Substitutions in an antibody Fv modelled against a J domain-containing protein

The target was a J domain-containing protein from Bilateria, possibly a single domain of it: MERAQRLSKASTRRDYFKILGLTRGANKKDVLKAYRKLAAEYHPDRFTSEAEKREAEKKFIDITAAKEVLTDQGTSKMANI

The starting Fv, with heavy (HC) and light (LC) chains each numbered sequentially: VH: QVQLLESGAVLARPGTSVKISCKASGFNILLFIMHWVKQRPGQGLEWIGGNDIRKRTIMYDPKFQGRVTITADTSTSTVFMELSSLRSEDTAVYYCAREYTAYFDYWGQGTLVTVSS VL: DIQMTQSPSSLSASVGDRVTITCKASQDILDLLSWYQQKPEKAPKSLIYYASKLSDGVPSRFSGSGSGTDYTLTISSLQPEDFATYYCLQAYSSLATFGGGTKVEIK

Modelled complex:
Amino acid sequence: MERAQRLSKASTRRDYFKILGLTRGANKKDVLKAYRKLAAEYHPDRFTSEAEKREAEKKFIDITAAKEVLTDQGTSKMANI
Amino acid sequence: QVQLLESGAVLARPGTSVKISCKASGFNILLFIMHWVKQRPGQGLEWIGGNDIRKRTIMYDPKFQGRVTITADTSTSTVFMELSSLRSEDTAVYYCAREYTAYFDYWGQGTLVTVSS
Amino acid sequence: DIQMTQSPSSLSASVGDRVTITCKASQDILDLLSWYQQKPEKAPKSLIYYASKLSDGVPSRFSGSGSGTDYTLTISSLQPEDFATYYCLQAYSSLATFGGGTKVEIK
């Protein structure tokens, strides 16, 4: 449920780049760099509180979906549409 | 507290199948990709396949396609690898590993599979 | 699929020596290269990720460098406990690939 809702919300072009803190037109290298920085910040192992861990997991799901659409799926063209 | 605990050593006959388990604790397997790695005695590490459980996507090295089945049970936080039609070159240690963002940060202890000829 | 060429396949060195191990990828992997140490009868241990970042608890004598297709692991002053086999891994692709390994023997 939560994951599917996050992926659906993140499917809009502006939401993907915004989730990573990037402008539209950022290249694959920039997307991966932003993703790695955010992934380090929200690494689930960094949190001990269950509430904080769950929030970090939700954020990680969002940034991962954005990275996947903008890089490995070859979807940068689709994201610009 | 992250731990990957693999099932015990297996002695198998040629032509049979083996199914190895890897129980994950201390993390949510839906946030990671779980991999299987083969190592024959005295030889290097060989990637078998990876399971992105969240995306329900499984990738296999072509060398193993058709003989290996990778599965997961999210209710028990356990991943599995089944290798069929066993032969002598399948004698190896099999590792499960957790990938976080393009690197393997935790490994199981390894499962020795011995195929008697 | 992305091929990883690791060299040398083995080397012998003395305690205190500077050791370098290289991996070359068949295409740009955007720094998504990691290094592992494996001692006999043990699981591999993460040393370096993202080409140059030290994993937790790894001594500072280990360093990683490189970009694009060419990557290097350096041990600045080899210690007796560094006798092991070292592997690079690319996981930029969903089809991950290990290098062939480098066995480091201490004289």

All structures and binding effects described here were computed predictions, not experimental findings.

The first step put aspartate in place of LC Leu30 and tyrosine in place of LC Leu32, both in CDR-L1. The former had touched target Leu32 and hydrogen-bonded through its backbone to target Arg36; the latter had rested against Arg36. The prediction was that the pair weakened binding. No reliable pose emerged, and neither substitution could be blamed individually.

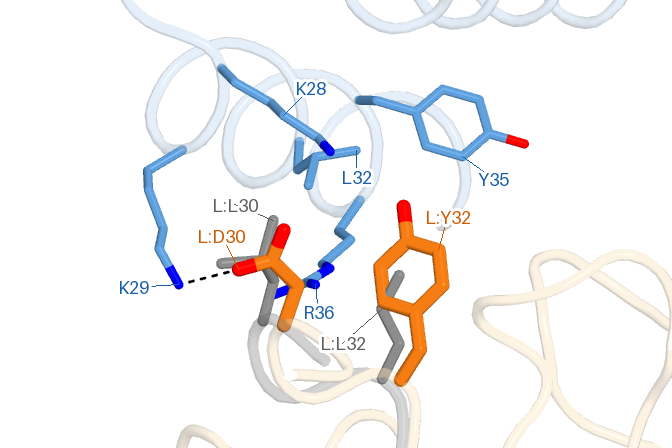
Aspartate at LC 30 and tyrosine at LC 32 near target Leu32 and Arg36, with old side chains gray, new ones orange and target residues blue. Here and below, any dashes link polar atoms that lie close in one sampled model; only those that persist from model to model count as bonds in the text.

The second step placed tryptophan at LC Leu30, beside target Leu32 and Arg36. In this binder, the substitution reduced predicted binding. The complex could not be modelled with confidence, leaving the cause unclear.

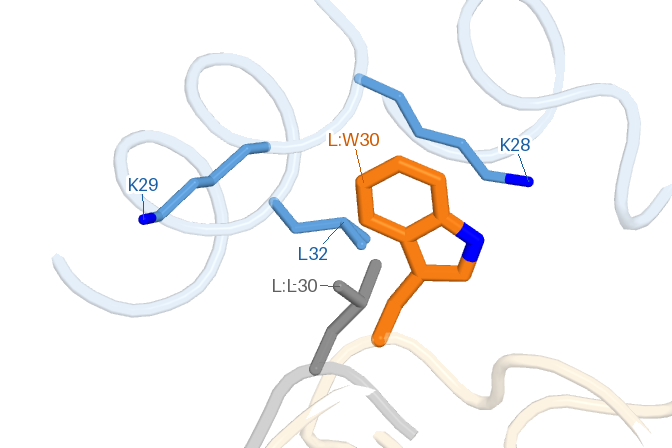
Tryptophan in place of LC Leu30, with target Lys28, Lys29 and Leu32.

The third step put aspartate in place of LC Leu32, which lay against target Arg36. In this variant, the modelled hold on the target was much stronger, and it became the incumbent. Asp32 formed a salt bridge with Arg36, probably suiting that charged neighbour better than a hydrocarbon had. Elsewhere, HC Arg54 traded its salt bridge with target Glu68 for contact with Ile61, and the LC Tyr92 backbone hydrogen-bonded to target Gln73.

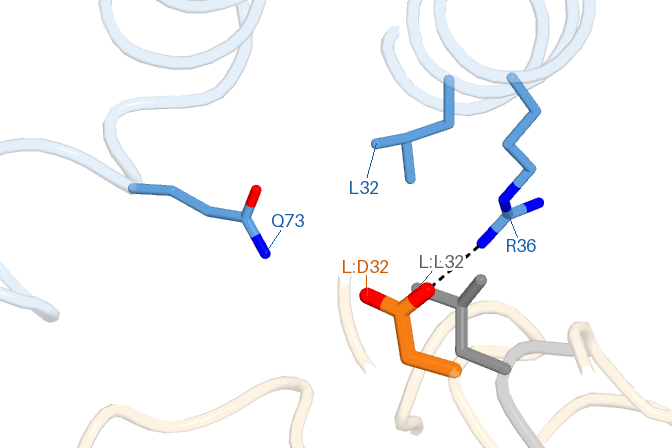
Aspartate in place of LC Leu32, with target Leu32, Arg36 and Gln73.

The fourth step put aspartate in place of LC Tyr92 in CDR-L3, which both touched and hydrogen-bonded to target Gln73. Under this substitution, predicted affinity held roughly steady, and the incumbent stayed. Asp92 and neighbouring LC Ser93 hydrogen-bonded to Gln73, perhaps offsetting the loss of the ring.

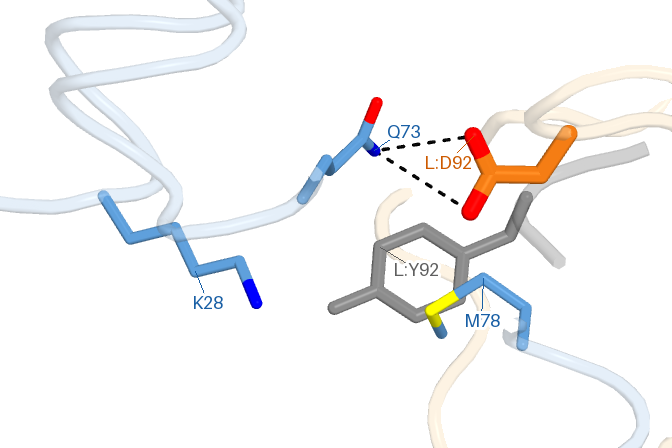
Aspartate in place of LC Tyr92, with target Lys28, Gln73 and Met78.

The fifth step put phenylalanine in place of LC Asp31, a CDR-L1 residue that only grazed target Arg36. The expectation from modelling was weaker binding. The ring merely brushed target Lys29 and Arg36, so a negative charge near basic residues had apparently been surrendered for little packing.

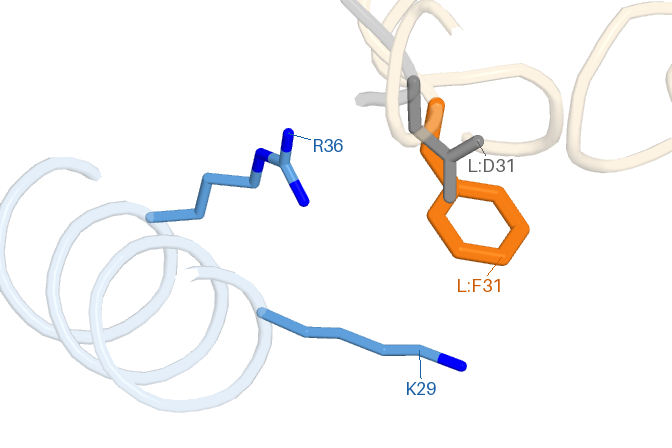
Phenylalanine in place of LC Asp31, with target Lys29 and Arg36.

The sixth step put serine in place of HC Arg54, which reached from CDR-H2 to target Ile61. In this binder, serine lowered computed binding. It made no lasting target contact and was presumably too short to replace the packing of arginine's long side chain.

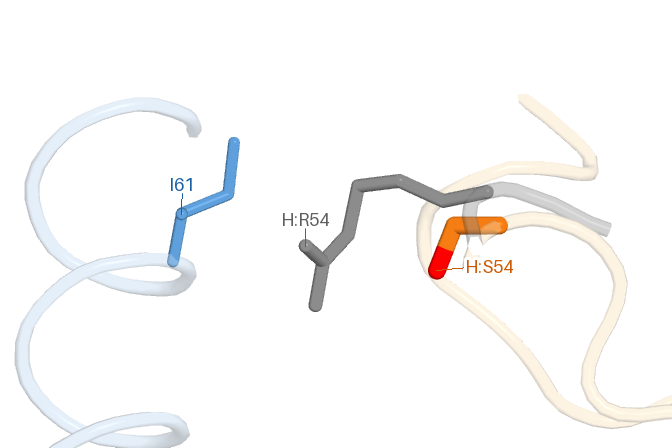
Serine in place of HC Arg54, with target Ile61.

The seventh step put glycine in place of HC Asn28, a CDR-H1 residue in faint contact with target Glu57. In the glycine variant, the predicted hold was essentially unchanged, and the incumbent remained. The contact disappeared, suggesting that it had contributed little.

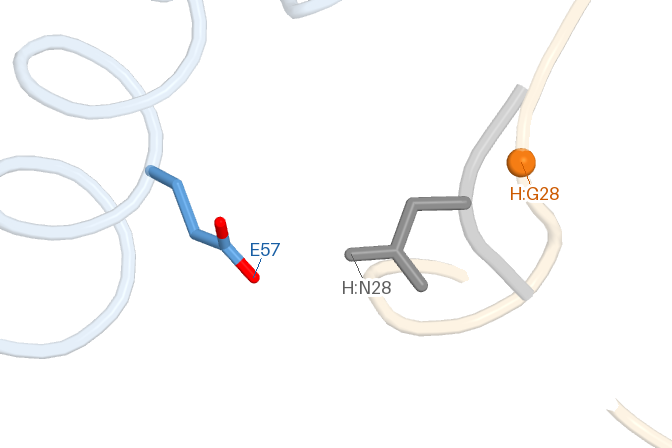
Glycine in place of HC Asn28, with target Glu57.

The eighth step put lysine in place of LC Tyr50, whose ring in CDR-L2 lay against target Arg36. Under lysine, predicted affinity fell sharply. No dependable pose was obtained, but exchanging an aromatic face for a positive charge beside arginine plausibly introduced repulsion.

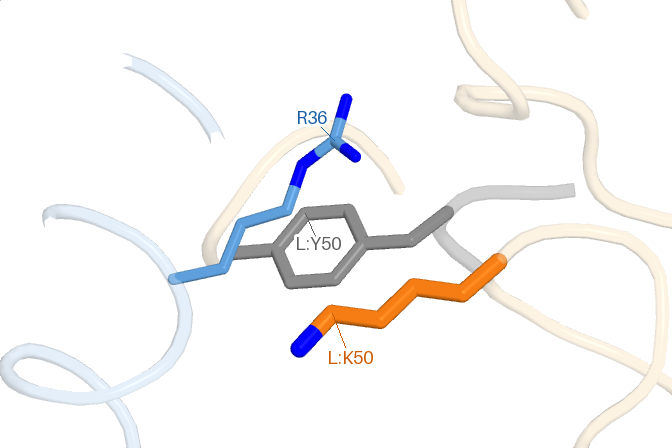
Lysine in place of LC Tyr50, with target Arg36.

The ninth step combined phenylalanine in place of LC Tyr92, which contacted target Gln73, with glutamate in place of LC Ser94, which touched target Lys77. The forecast was that together they weakened binding. Glu94 added a salt bridge with Lys77, and Phe92 kept the backbone hydrogen bond to Gln73 but no longer packed there. HC Leu31 also left target Ile61. The losses may have outweighed the new charge pair, though neither substitution was tested alone.

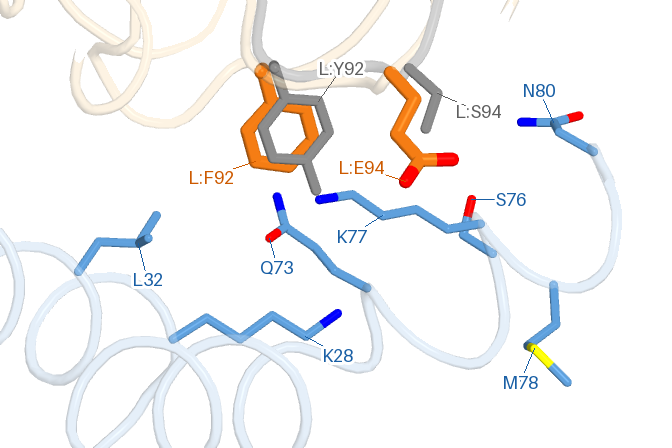
Phenylalanine at LC 92 and glutamate at LC 94, with target residues including Gln73 and Lys77.

The tenth step put proline in place of HC Ile33, a CDR-H1 residue without stable target contact, and tyrosine in place of LC Asp32, the salt-bridge partner of target Arg36. In this binder, the pair greatly reduced predicted binding. Tyr32 lay against target Leu32 and Arg36, Pro33 remained unengaged, and the pose moved, separating LC Leu30 from target Lys28 and Leu32. Losing the salt bridge was a likely factor, although proline could also have distorted its loop.

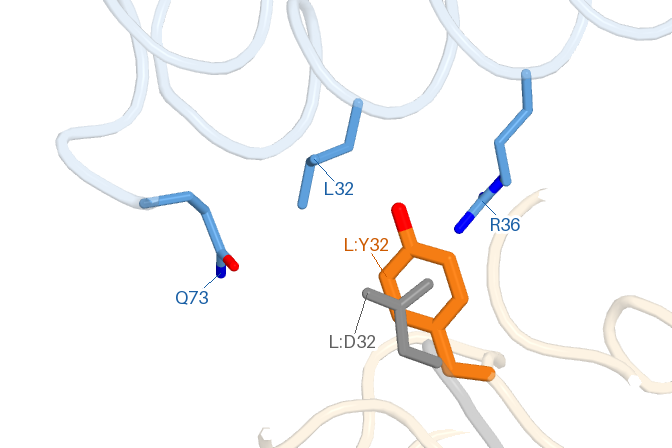
Tyrosine in place of LC Asp32, with target Leu32, Arg36 and Gln73.

The eleventh step again put tryptophan in place of LC Leu30, which now touched target Lys28, Lys29 and Leu32. In this variant, the computed hold was stronger, and it became the incumbent. Trp30 packed against Lys28 and Leu32 and retained the backbone hydrogen bond to Arg36, while HC Met59 reached target Ile81. The only sequence difference from the second step was LC Asp32, whose salt bridge may have anchored the loop so that the larger ring could settle.

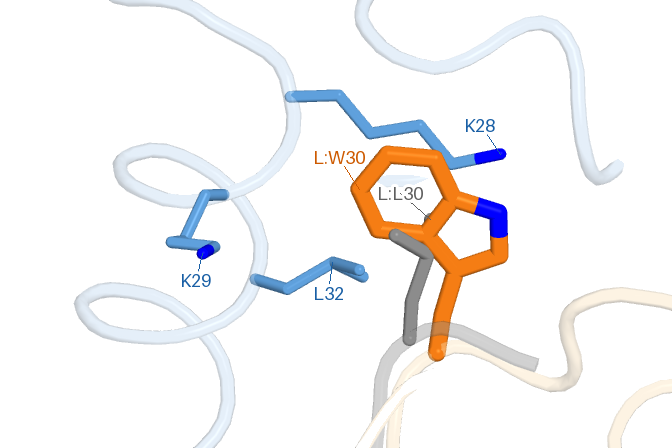
Tryptophan in place of LC Leu30, beside target Lys28, Lys29 and Leu32.

The twelfth step put asparagine in place of HC Asp52, which had no persistent target contact from CDR-H2, and leucine in place of LC Trp30, which lay against target Lys28 and Leu32. Under these substitutions, modelled affinity went down. Asn52 only skimmed target Glu68, and Leu30 kept tryptophan's partners. The decline was consistent with a preference for the larger ring, but the effect of Asn52 was not isolated.

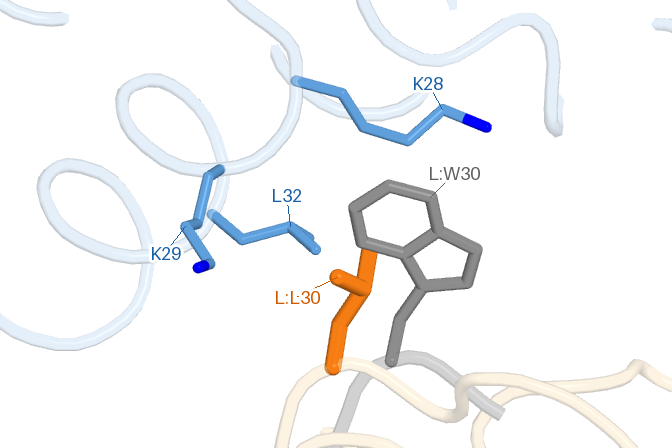
Leucine in place of LC Trp30, with target Lys28, Lys29 and Leu32.

The thirteenth step put valine in place of HC Leu31 in CDR-H1 and tryptophan in place of HC Tyr100 in CDR-H3. Leu31 had touched target Pro44, Glu57 and Ile61; Tyr100 had packed against target Ala39, His43, Pro44 and Phe60 and hydrogen-bonded to the Ala39 backbone. The prediction was that the pair strengthened binding, and the variant became the incumbent. Trp100 kept those packing partners without the hydrogen bond, Val31 touched Glu57 and Phe60, and HC Asn28 settled against Glu57. A broader ring beside a smaller neighbour may have fitted this largely nonpolar patch better, but the credit could not be divided.

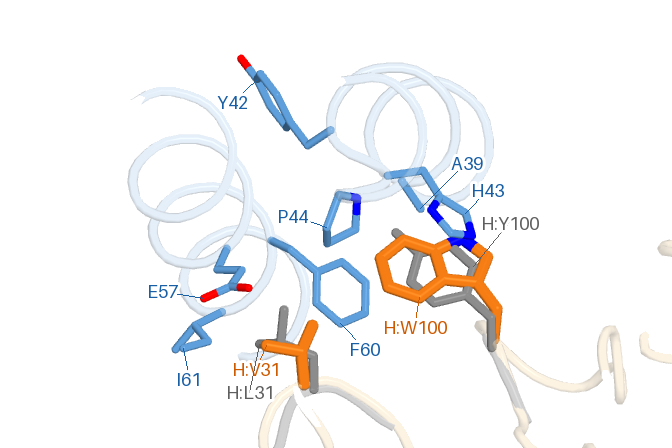
Valine at HC 31 and tryptophan at HC 100, with target residues including Ala39, His43, Pro44, Glu57 and Phe60.

The fourteenth step put threonine in place of HC Arg98, which formed a salt bridge from CDR-H3 to target Asp45. In this binder, threonine severely reduced expected binding. No trustworthy pose resulted. A short, neutral side chain could not supply that charge pair, which had perhaps also offset repulsion between Asp45 and nearby HC Asp105.

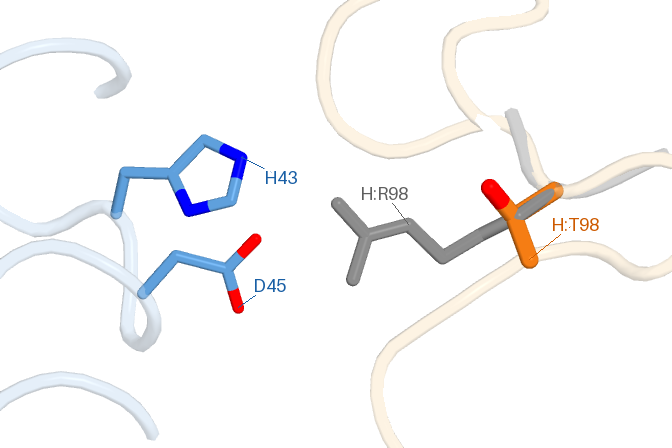
Threonine in place of HC Arg98, overlaid on the earlier design's pose, with target His43 and Asp45.

The fifteenth step put tryptophan in place of LC Tyr50, which rested on target Arg36. In this variant, the predicted hold was about the same, and the incumbent was kept. The pose shifted, and Trp50 contacted target Ala40 as well as Arg36, suggesting that either aromatic ring could serve.

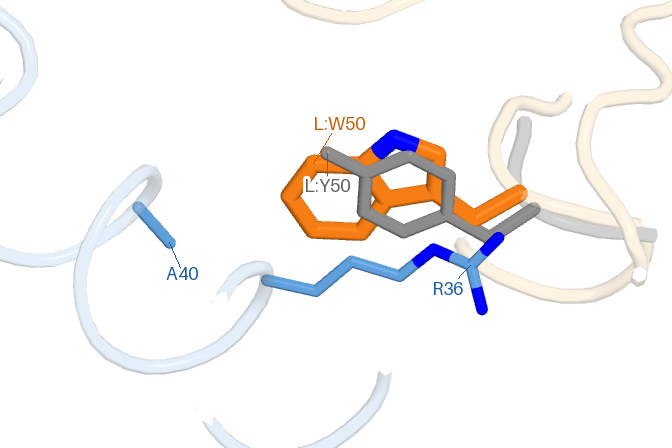
Tryptophan in place of LC Tyr50, with target Arg36 and Ala40.

The best design came from the thirteenth step and carried HC Val31, HC Trp100, LC Trp30 and LC Asp32. Its interface was modelled confidently, and its predicted binding far exceeded that of the starting Fv: VH: QVQLLESGAVLARPGTSVKISCKASGFNILVFIMHWVKQRPGQGLEWIGGNDIRKRTIMYDPKFQGRVTITADTSTSTVFMELSSLRSEDTAVYYCAREWTAYFDYWGQGTLVTVSS VL: DIQMTQSPSSLSASVGDRVTITCKASQDIWDDLSWYQQKPEKAPKSLIYYASKLSDGVPSRFSGSGSGTDYTLTISSLQPEDFATYYCLQAYSSLATFGGGTKVEIK

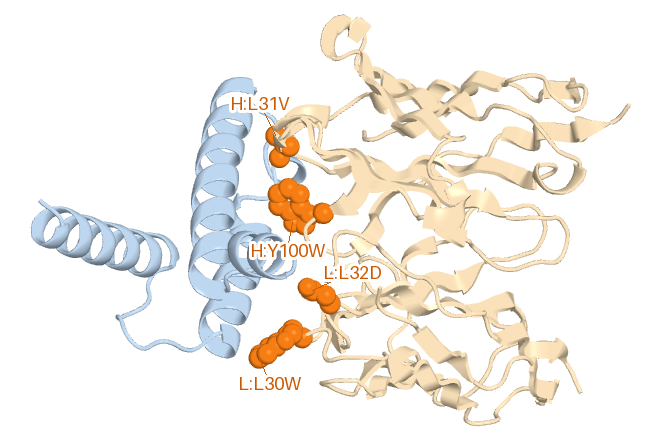
The whole final complex, with the target pale blue, the binder pale orange and side chains differing from the start as orange spheres.

Overall, the predictions favored an acidic residue at LC 32 and an aromatic ring at LC 50 around target Arg36, together with arginine at HC 98 opposite target Asp45. With LC Asp32 present, they favored tryptophan at LC 30 against target Lys28 and Leu32. The patch around target Ala39, His43, Pro44 and Phe60 suited tryptophan at HC 100 paired with valine at HC 31, and target Ile61 suited a long side chain at HC 54. HC 28 and LC 92 tolerated the single substitutions tried. The predictions argued against lysine beside Arg36, phenylalanine at LC 31, shortening either HC arginine, and assuming that any added salt bridge would improve a design.